# Shaping a nanobody against a Sphingomonadales DNA-binding protein

The target is a DNA-binding protein from Sphingomonadales, or possibly one domain of it. The site combines several helices and two strand residues with loops that offer both nonpolar side chains and exposed backbone.

Target sequence: MASTAHVAKSSRRTSPRAPFSASDTLRHKALERLTLAIAKAVESASDDTLADIVGSEDLRHALVIAPRDIAPEAPADLEAIRSARERTAQFREEMAERAGGMFDRAHVAEMLGVSSAAIDKQRQRRQILGVPYGTELRYPAAQFVKGEVLHGLKAVLEAFDDMNPWEQLMMLTTPVDGFGSSPETIFQTLARRPEQKILKQLAGLAASWTA

Starting nanobody (VHH) sequence: QVQLVESGGGLVQAGGSLRLSCAVSGRISDFASLGWFRQAPGKEREFVATIHLPAEATLYADSVKGRFTISRDTAKNMVFLQMNSLKIEDTALYYCAVLRALFTKSDLRASRVDYWGQGTQVTVSS

The two are predicted to dock like this:
């Protein structure tokens, strides 16, 4: 027993915009979300509500009937989203504090005596770490000492490979044993300008976290 | 605790120069910003300049950029503000400050200051 449904296409518009236009994309996204919400609402609706929807001659009337008897997307979903965003914000504030603050791109460029475009290149070449914060990148302050990038930082950043930038910052600011007399962060170890042997060990440690 | 003692204020003609000094005593955080705020008569304290430790990145208010230079003498634990091309509107009480680590220019508010100096008066005459 196989069932196949054919859906007639609607041609309500004679001259749509280009297939990849922002307006067309928004329209498709809105339709996807509404369709999903309606499907879920209908799935949970009572038989009486379903009968009213099927029997309605007016689609506007059906849309009014459906919400009244259908369990809404619960406020718990909105609370879960809000709670997750709050935890993310708390994490980012903690990382910024551990990092000794954050600089924007222009501030780093001025400090290093280079253009903003050069900062983008340095980040792309893994010479410095930038973390996404909204629509901007922020640059952890702990990677700089006396107007210069910490020596050896590139080797560590390269060893992180494709690790999420916020995760890289967390690892760089988490105290580890074996490099000082007490647990210290990779930033603290690099600030002492360690010899090549230690740099290789730090890079090895960073690589071990990507596996 | 941390104490901040400013010096170098005074009366100066417009177009002139002045150098403020701030002696810092006590322990400050491994990450801090040292800087200057000012308060003109009838106005709130406003940000002038900071230097981040240990990065030594500097940041200036737009109204003073290019005319003022913040610097530090690490051996003497001092912070300086070199003020050139002074204008009448630079007349204010200048405060040395220690701030928590910087995030952005918008974080450079008096409410983020952990320690204040007593202030030194700068008066610019025509």

Every structure here is a computational prediction, and every outcome comes from scoring the modelled interface rather than from measurement. Residues are numbered sequentially along each chain, not by an antibody scheme. Each candidate makes one or more replacements in the current lead, initially the starting nanobody, and is compared with that lead.

## CDR2 and its neighboring loops

Binder A57 in CDR2 rests against target F103, H107 and M111. What does A57T do?

The candidate underperforms in silico. Threonine keeps these contacts and adds a hydrogen bond to target H107, which may not repay the cost of fitting a branched, polar group into a largely nonpolar spot.

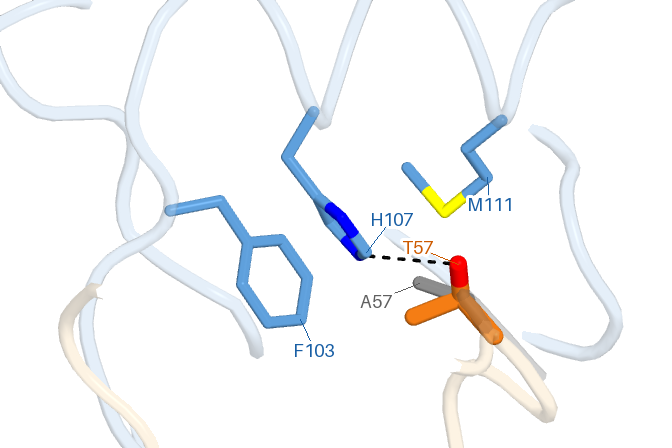
A57T, with the old side chain in gray, the new one in orange, and target F103, H107 and M111 in blue. Throughout, dashed lines are the polar contacts of just the one model drawn; only those that persist from model to model count as bonds in the text.

Next door, binder E56 lies against target K146. How does E56G fare?

It is inferior by the score. Glycine only grazes the lysine, and the loss of a negative charge near that positive side chain may also matter.

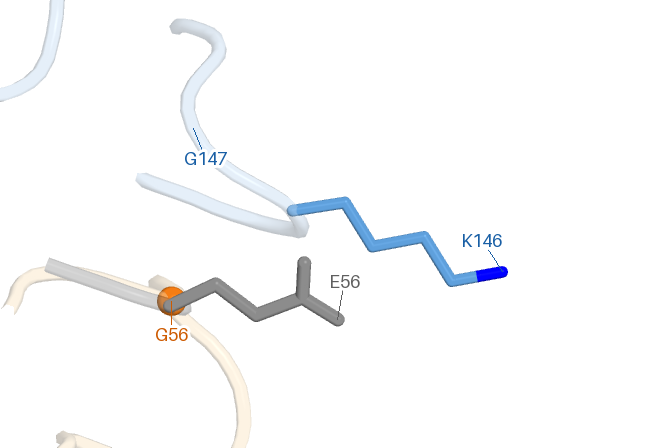
E56G beside target K146 and G147.

Binder F31 in CDR1 touches target A99, G100 and A142, while the binder's own F103, in CDR3, meets target A96 and M102. What follows from F31W/A57V/F103L, which also alters the alanine facing target F103, H107 and M111?

This combination underperforms badly in silico. The nanobody cannot be placed reliably, and no single replacement can be blamed.

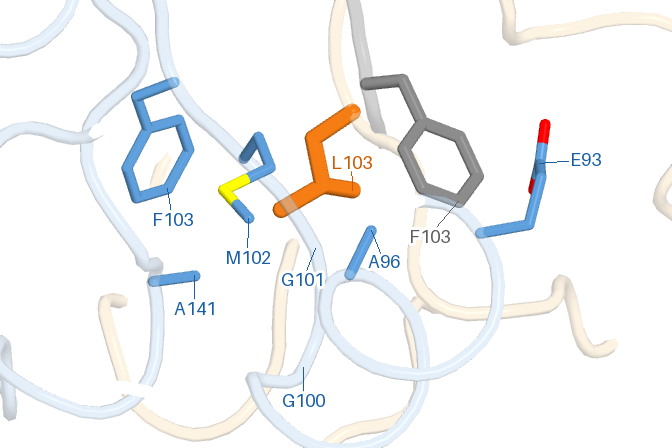
Binder F103L, with target residues including A96, M102 and F103.

Binder A55 in CDR2 nestles against target F103 and F144, and its backbone hydrogen-bonds to those of target K146 and G147. How does A55V compare?

By the score it is far inferior, and no dependable binding geometry emerges. Valine's extra methyl groups probably keep the two backbones from approaching closely.

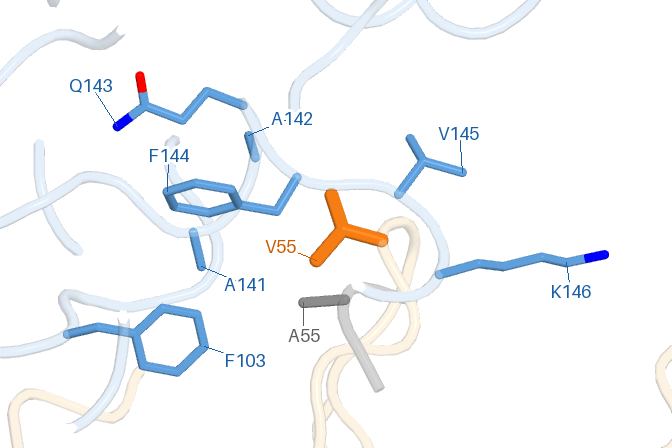
A55V among target residues including F103, F144 and K146.

Farther along CDR2, binder L59 leans on target H107. What is the effect of L59F?

The score is essentially unchanged, and leucine stays. Phenylalanine reaches target F103 as well as H107, but binder A57 loses its contact with that histidine, so gain and loss may cancel.

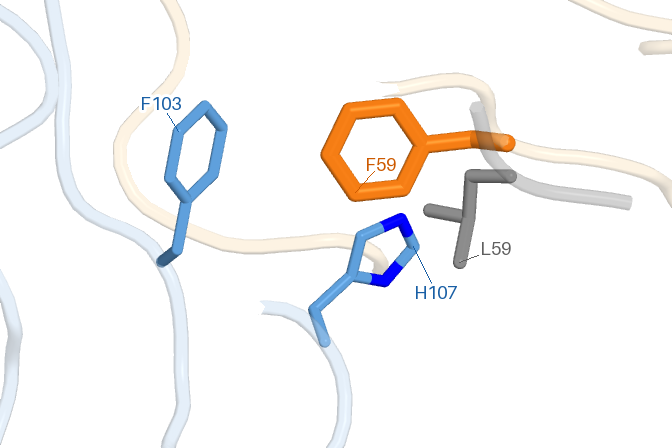
L59F with target F103 and H107.

Binder P54 shares a backbone hydrogen bond with target K146, and the CDR2 alanines together cover target F103, H107, M111 and F144. Where does P54Y/A55V/A57Q land?

It underperforms by a wide margin in silico, leaving the modelled arrangement uncertain. A55V was highly unfavorable alone and could account for this, so little is learned about the other replacements.

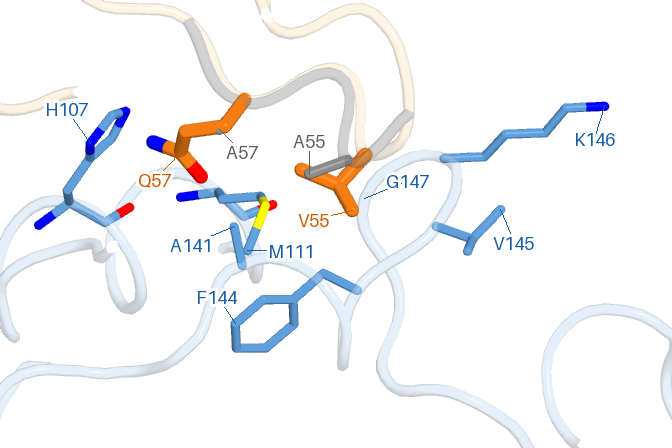
A55V and A57Q laid onto the earlier design's pose, near target H107, M111, F144 and K146.

What happens with A55L, which puts a longer nonpolar side chain where alanine meets target F103 and F144?

The candidate is far inferior by the score and has no trustworthy placement. Leucine branches farther from the backbone than valine does, which suggests that bulk itself is the difficulty.

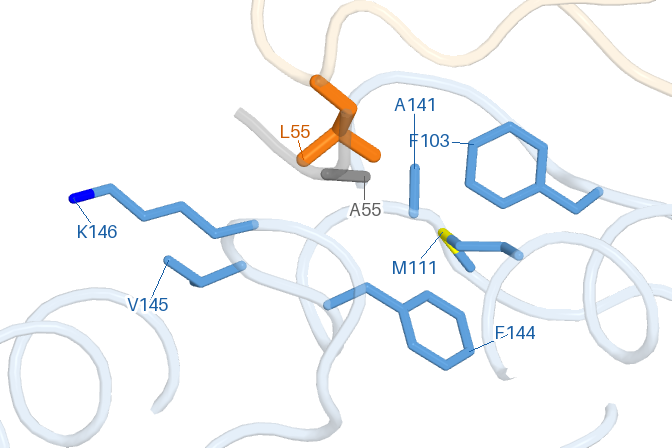
A55L near target F103, M111 and F144.

Binder T104 in CDR3 only brushes target M102 and R138. How does F31K/P54Y/T104I do, changing it along with the ring beside target A99, G100 and A142 and the proline bonded to target K146?

In silico it underperforms severely. The complex is too uncertain for contacts to explain why, and the replacements' effects cannot be separated.

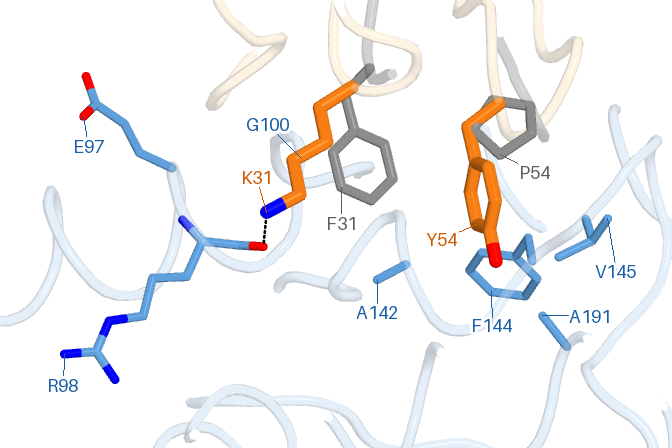
P54Y and F31K, with target residues including G100, A142 and V145.

And what of A55R, which offers target F103 and F144 a flexible, charged side chain in place of alanine's methyl group?

It too is far inferior by the score, with no reliable docked arrangement. Valine, leucine and arginine differ in shape and chemistry, so lack of room is the simplest shared explanation.

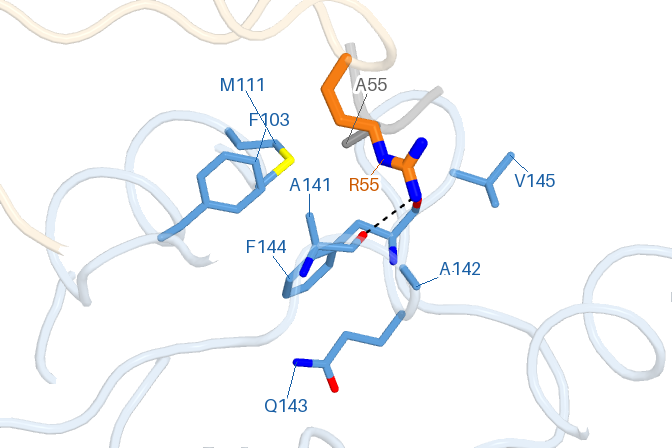
A55R near target F103, M111 and F144.

## CDR3 and CDR2 around target H107 and K146

Binder L102 in CDR3 makes a backbone-to-backbone hydrogen bond with target M102. What does L102Y bring?

It outperforms the starting nanobody in silico and becomes the current lead. Tyrosine preserves the bond and reaches target F103 and H107, so added contact among the rings is a plausible reason.

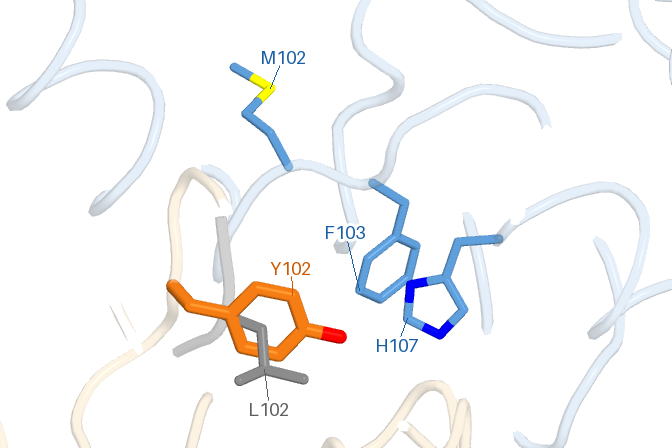
Binder L102Y with target M102, F103 and H107.

How does E56Y fare, exchanging the CDR2 glutamate against target K146 for an aromatic residue?

The score rates it far inferior to the current lead. Tyrosine still touches the lysine, while binder F31 loses target A99. Contact alone appears insufficient here, and glutamate's charge may be what counts, although no salt bridge to K146 is modelled.

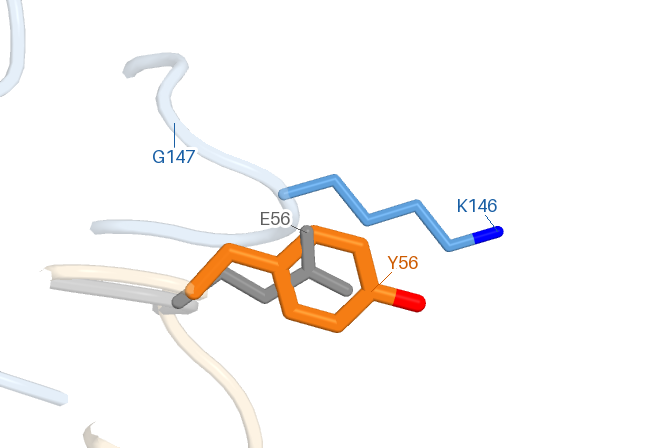
E56Y beside target K146 and G147.

With binder Y102 now present, what comes of E56G, which removes the side chain lying against target K146?

This time it underperforms heavily in silico. Glycine makes no lasting target contact, binder F31 loses target A99, and binder Y102 loses both its bond to target M102 and its contact with target F103. A more flexible, less acidic CDR2 may unsettle the other loops' fit.

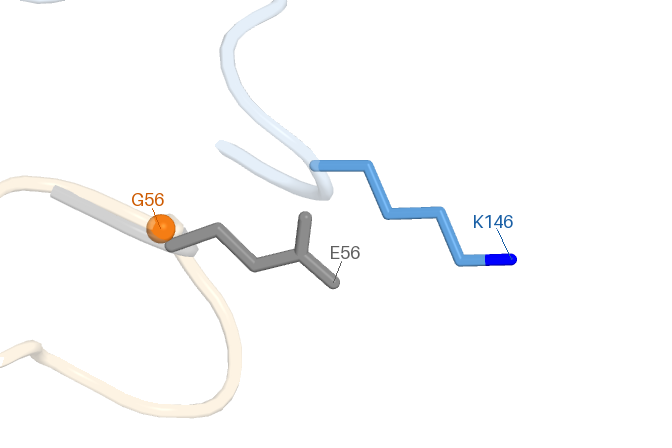
E56G beside target K146.

Binder L59 still rests on target H107. How does the design respond to L59G?

The result is inferior by the score. Glycine has no persistent contact with the target. Since phenylalanine was tolerated, this position may need a side chain for modest contact or to restrain the backbone.

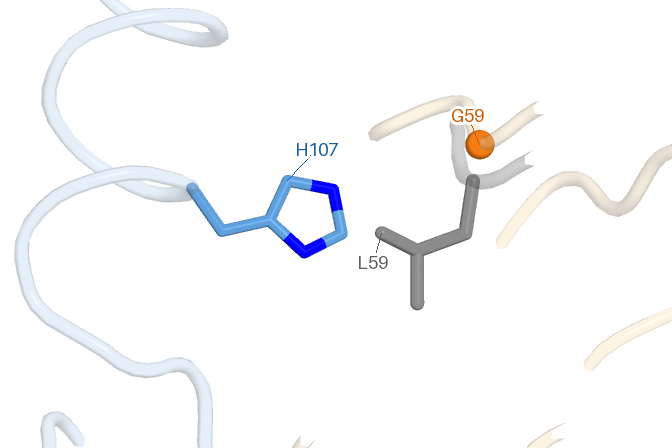
L59G with target H107.

## CDR1 and CDR3 at the target's loops and strands

In the current lead, binder F31 contacts target A99, G100 and A142, binder F103 contacts target A96, M102 and Y133, and binder T104 skims target R138. What does F31L/F103I/T104N do?

It is superior by the score, and all three replacements join L102Y in the current lead. Leucine retains target G100 and A142, isoleucine adds target R138 to the old ring's partners, and asparagine hydrogen-bonds to that arginine. Elsewhere, binder A101 gains target E97 and binder Y102 loses target F103. Closer engagement of R138 may explain the gain, but no replacement is tested alone.

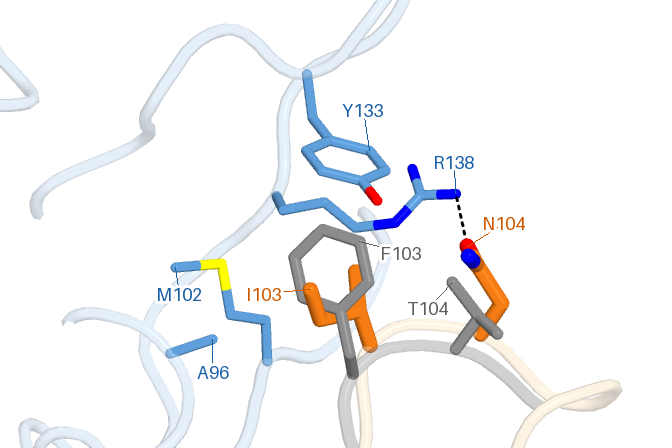
Binder F103I and T104N with target A96, M102, Y133 and R138.

Binder I103 now sits among target A96, M102, Y133 and R138, with target E93 nearby. How does I103K compare?

It underperforms in silico. Lysine forms a salt bridge with target E93 but gives up M102 and R138, and binder R112 loses its own bridge to E93. Binder Y102 regains target F103, while binder A101 loses target E97. The new charge pair seems merely to displace an existing one, at the expense of nonpolar contact.

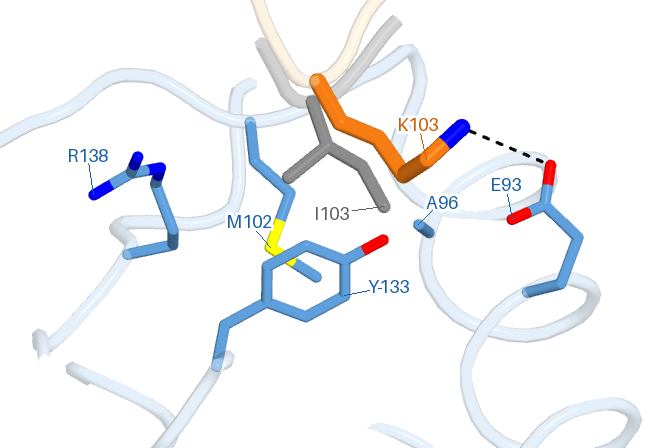
I103K with target E93, A96, M102, Y133 and R138.

## The flanks of CDR2

Binder P54 engages the target through its backbone hydrogen bond with K146. What results from P54R?

This candidate outperforms the current lead in silico and takes its place. Arginine keeps that bond, lies along target V145 and hydrogen-bonds to the backbones of target A142 and F187, although binder A101 loses target E97. Its long side chain probably helps by reaching carbonyl groups to which proline cannot donate a hydrogen bond.

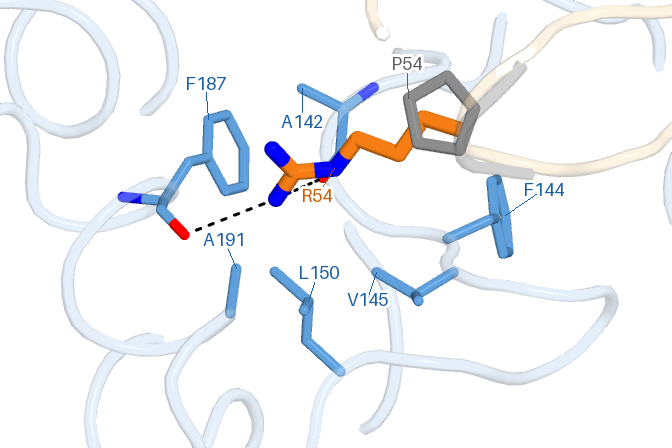
P54R with target residues including A142, V145 and F187.

What about L59T, which makes the binder residue against target H107 smaller and more polar?

The two designs are about level by the score, so leucine remains. Threonine makes only glancing contact with the histidine, and binder I103 loses a backbone hydrogen bond to target R138. The contacts do not explain why these losses cost so little.

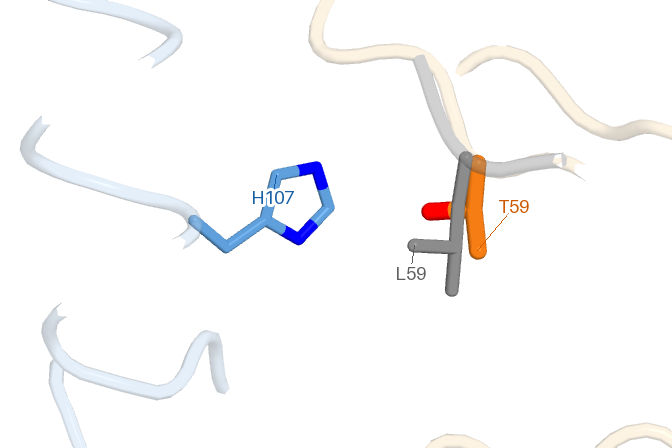
L59T with target H107.

## The whole interface

The best design overall carries F31L/P54R/L102Y/F103I/T104N. It is far superior to the starting nanobody by the score, and its interface is predicted with confidence.

Final sequence: QVQLVESGGGLVQAGGSLRLSCAVSGRISDLASLGWFRQAPGKEREFVATIHLRAEATLYADSVKGRFTISRDTAKNMVFLQMNSLKIEDTALYYCAVLRAYINKSDLRASRVDYWGQGTQVTVSS

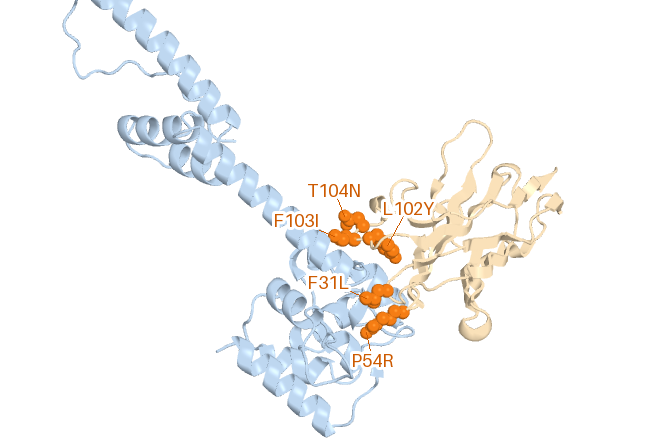
The final complex, with the target in pale blue, the binder in pale orange, and side chains that differ from the start as orange spheres.

The predictions favor a CDR2 that fits closely against the target's backbone and the patch formed by target F103, H107, M111 and F144. Small alanines suit binder positions 55 and 57, glutamate suits position 56 beside target K146, and arginine at 54 reaches additional backbone groups. Binder H52 and T58, never varied, add hydrogen bonds to target G100 and H107, respectively. Binder position 59 is more permissive, accepting leucine, phenylalanine or threonine.

In CDR3, the predictions favor tyrosine at binder position 102, although only its backbone bond to target M102 persists in the final model. They also favor nonpolar I103 and hydrogen-bonding N104 beside target R138, as a set with nonpolar L31 in CDR1. Binder R112 supplies the salt bridge to target E93.

For predicted binding, the binder changes to avoid are added bulk at 55, loss of glutamate at 56, threonine at 57, glycine at 59 and lysine at 103. A new hydrogen bond or salt bridge looks most promising when it leaves the surrounding fit largely intact.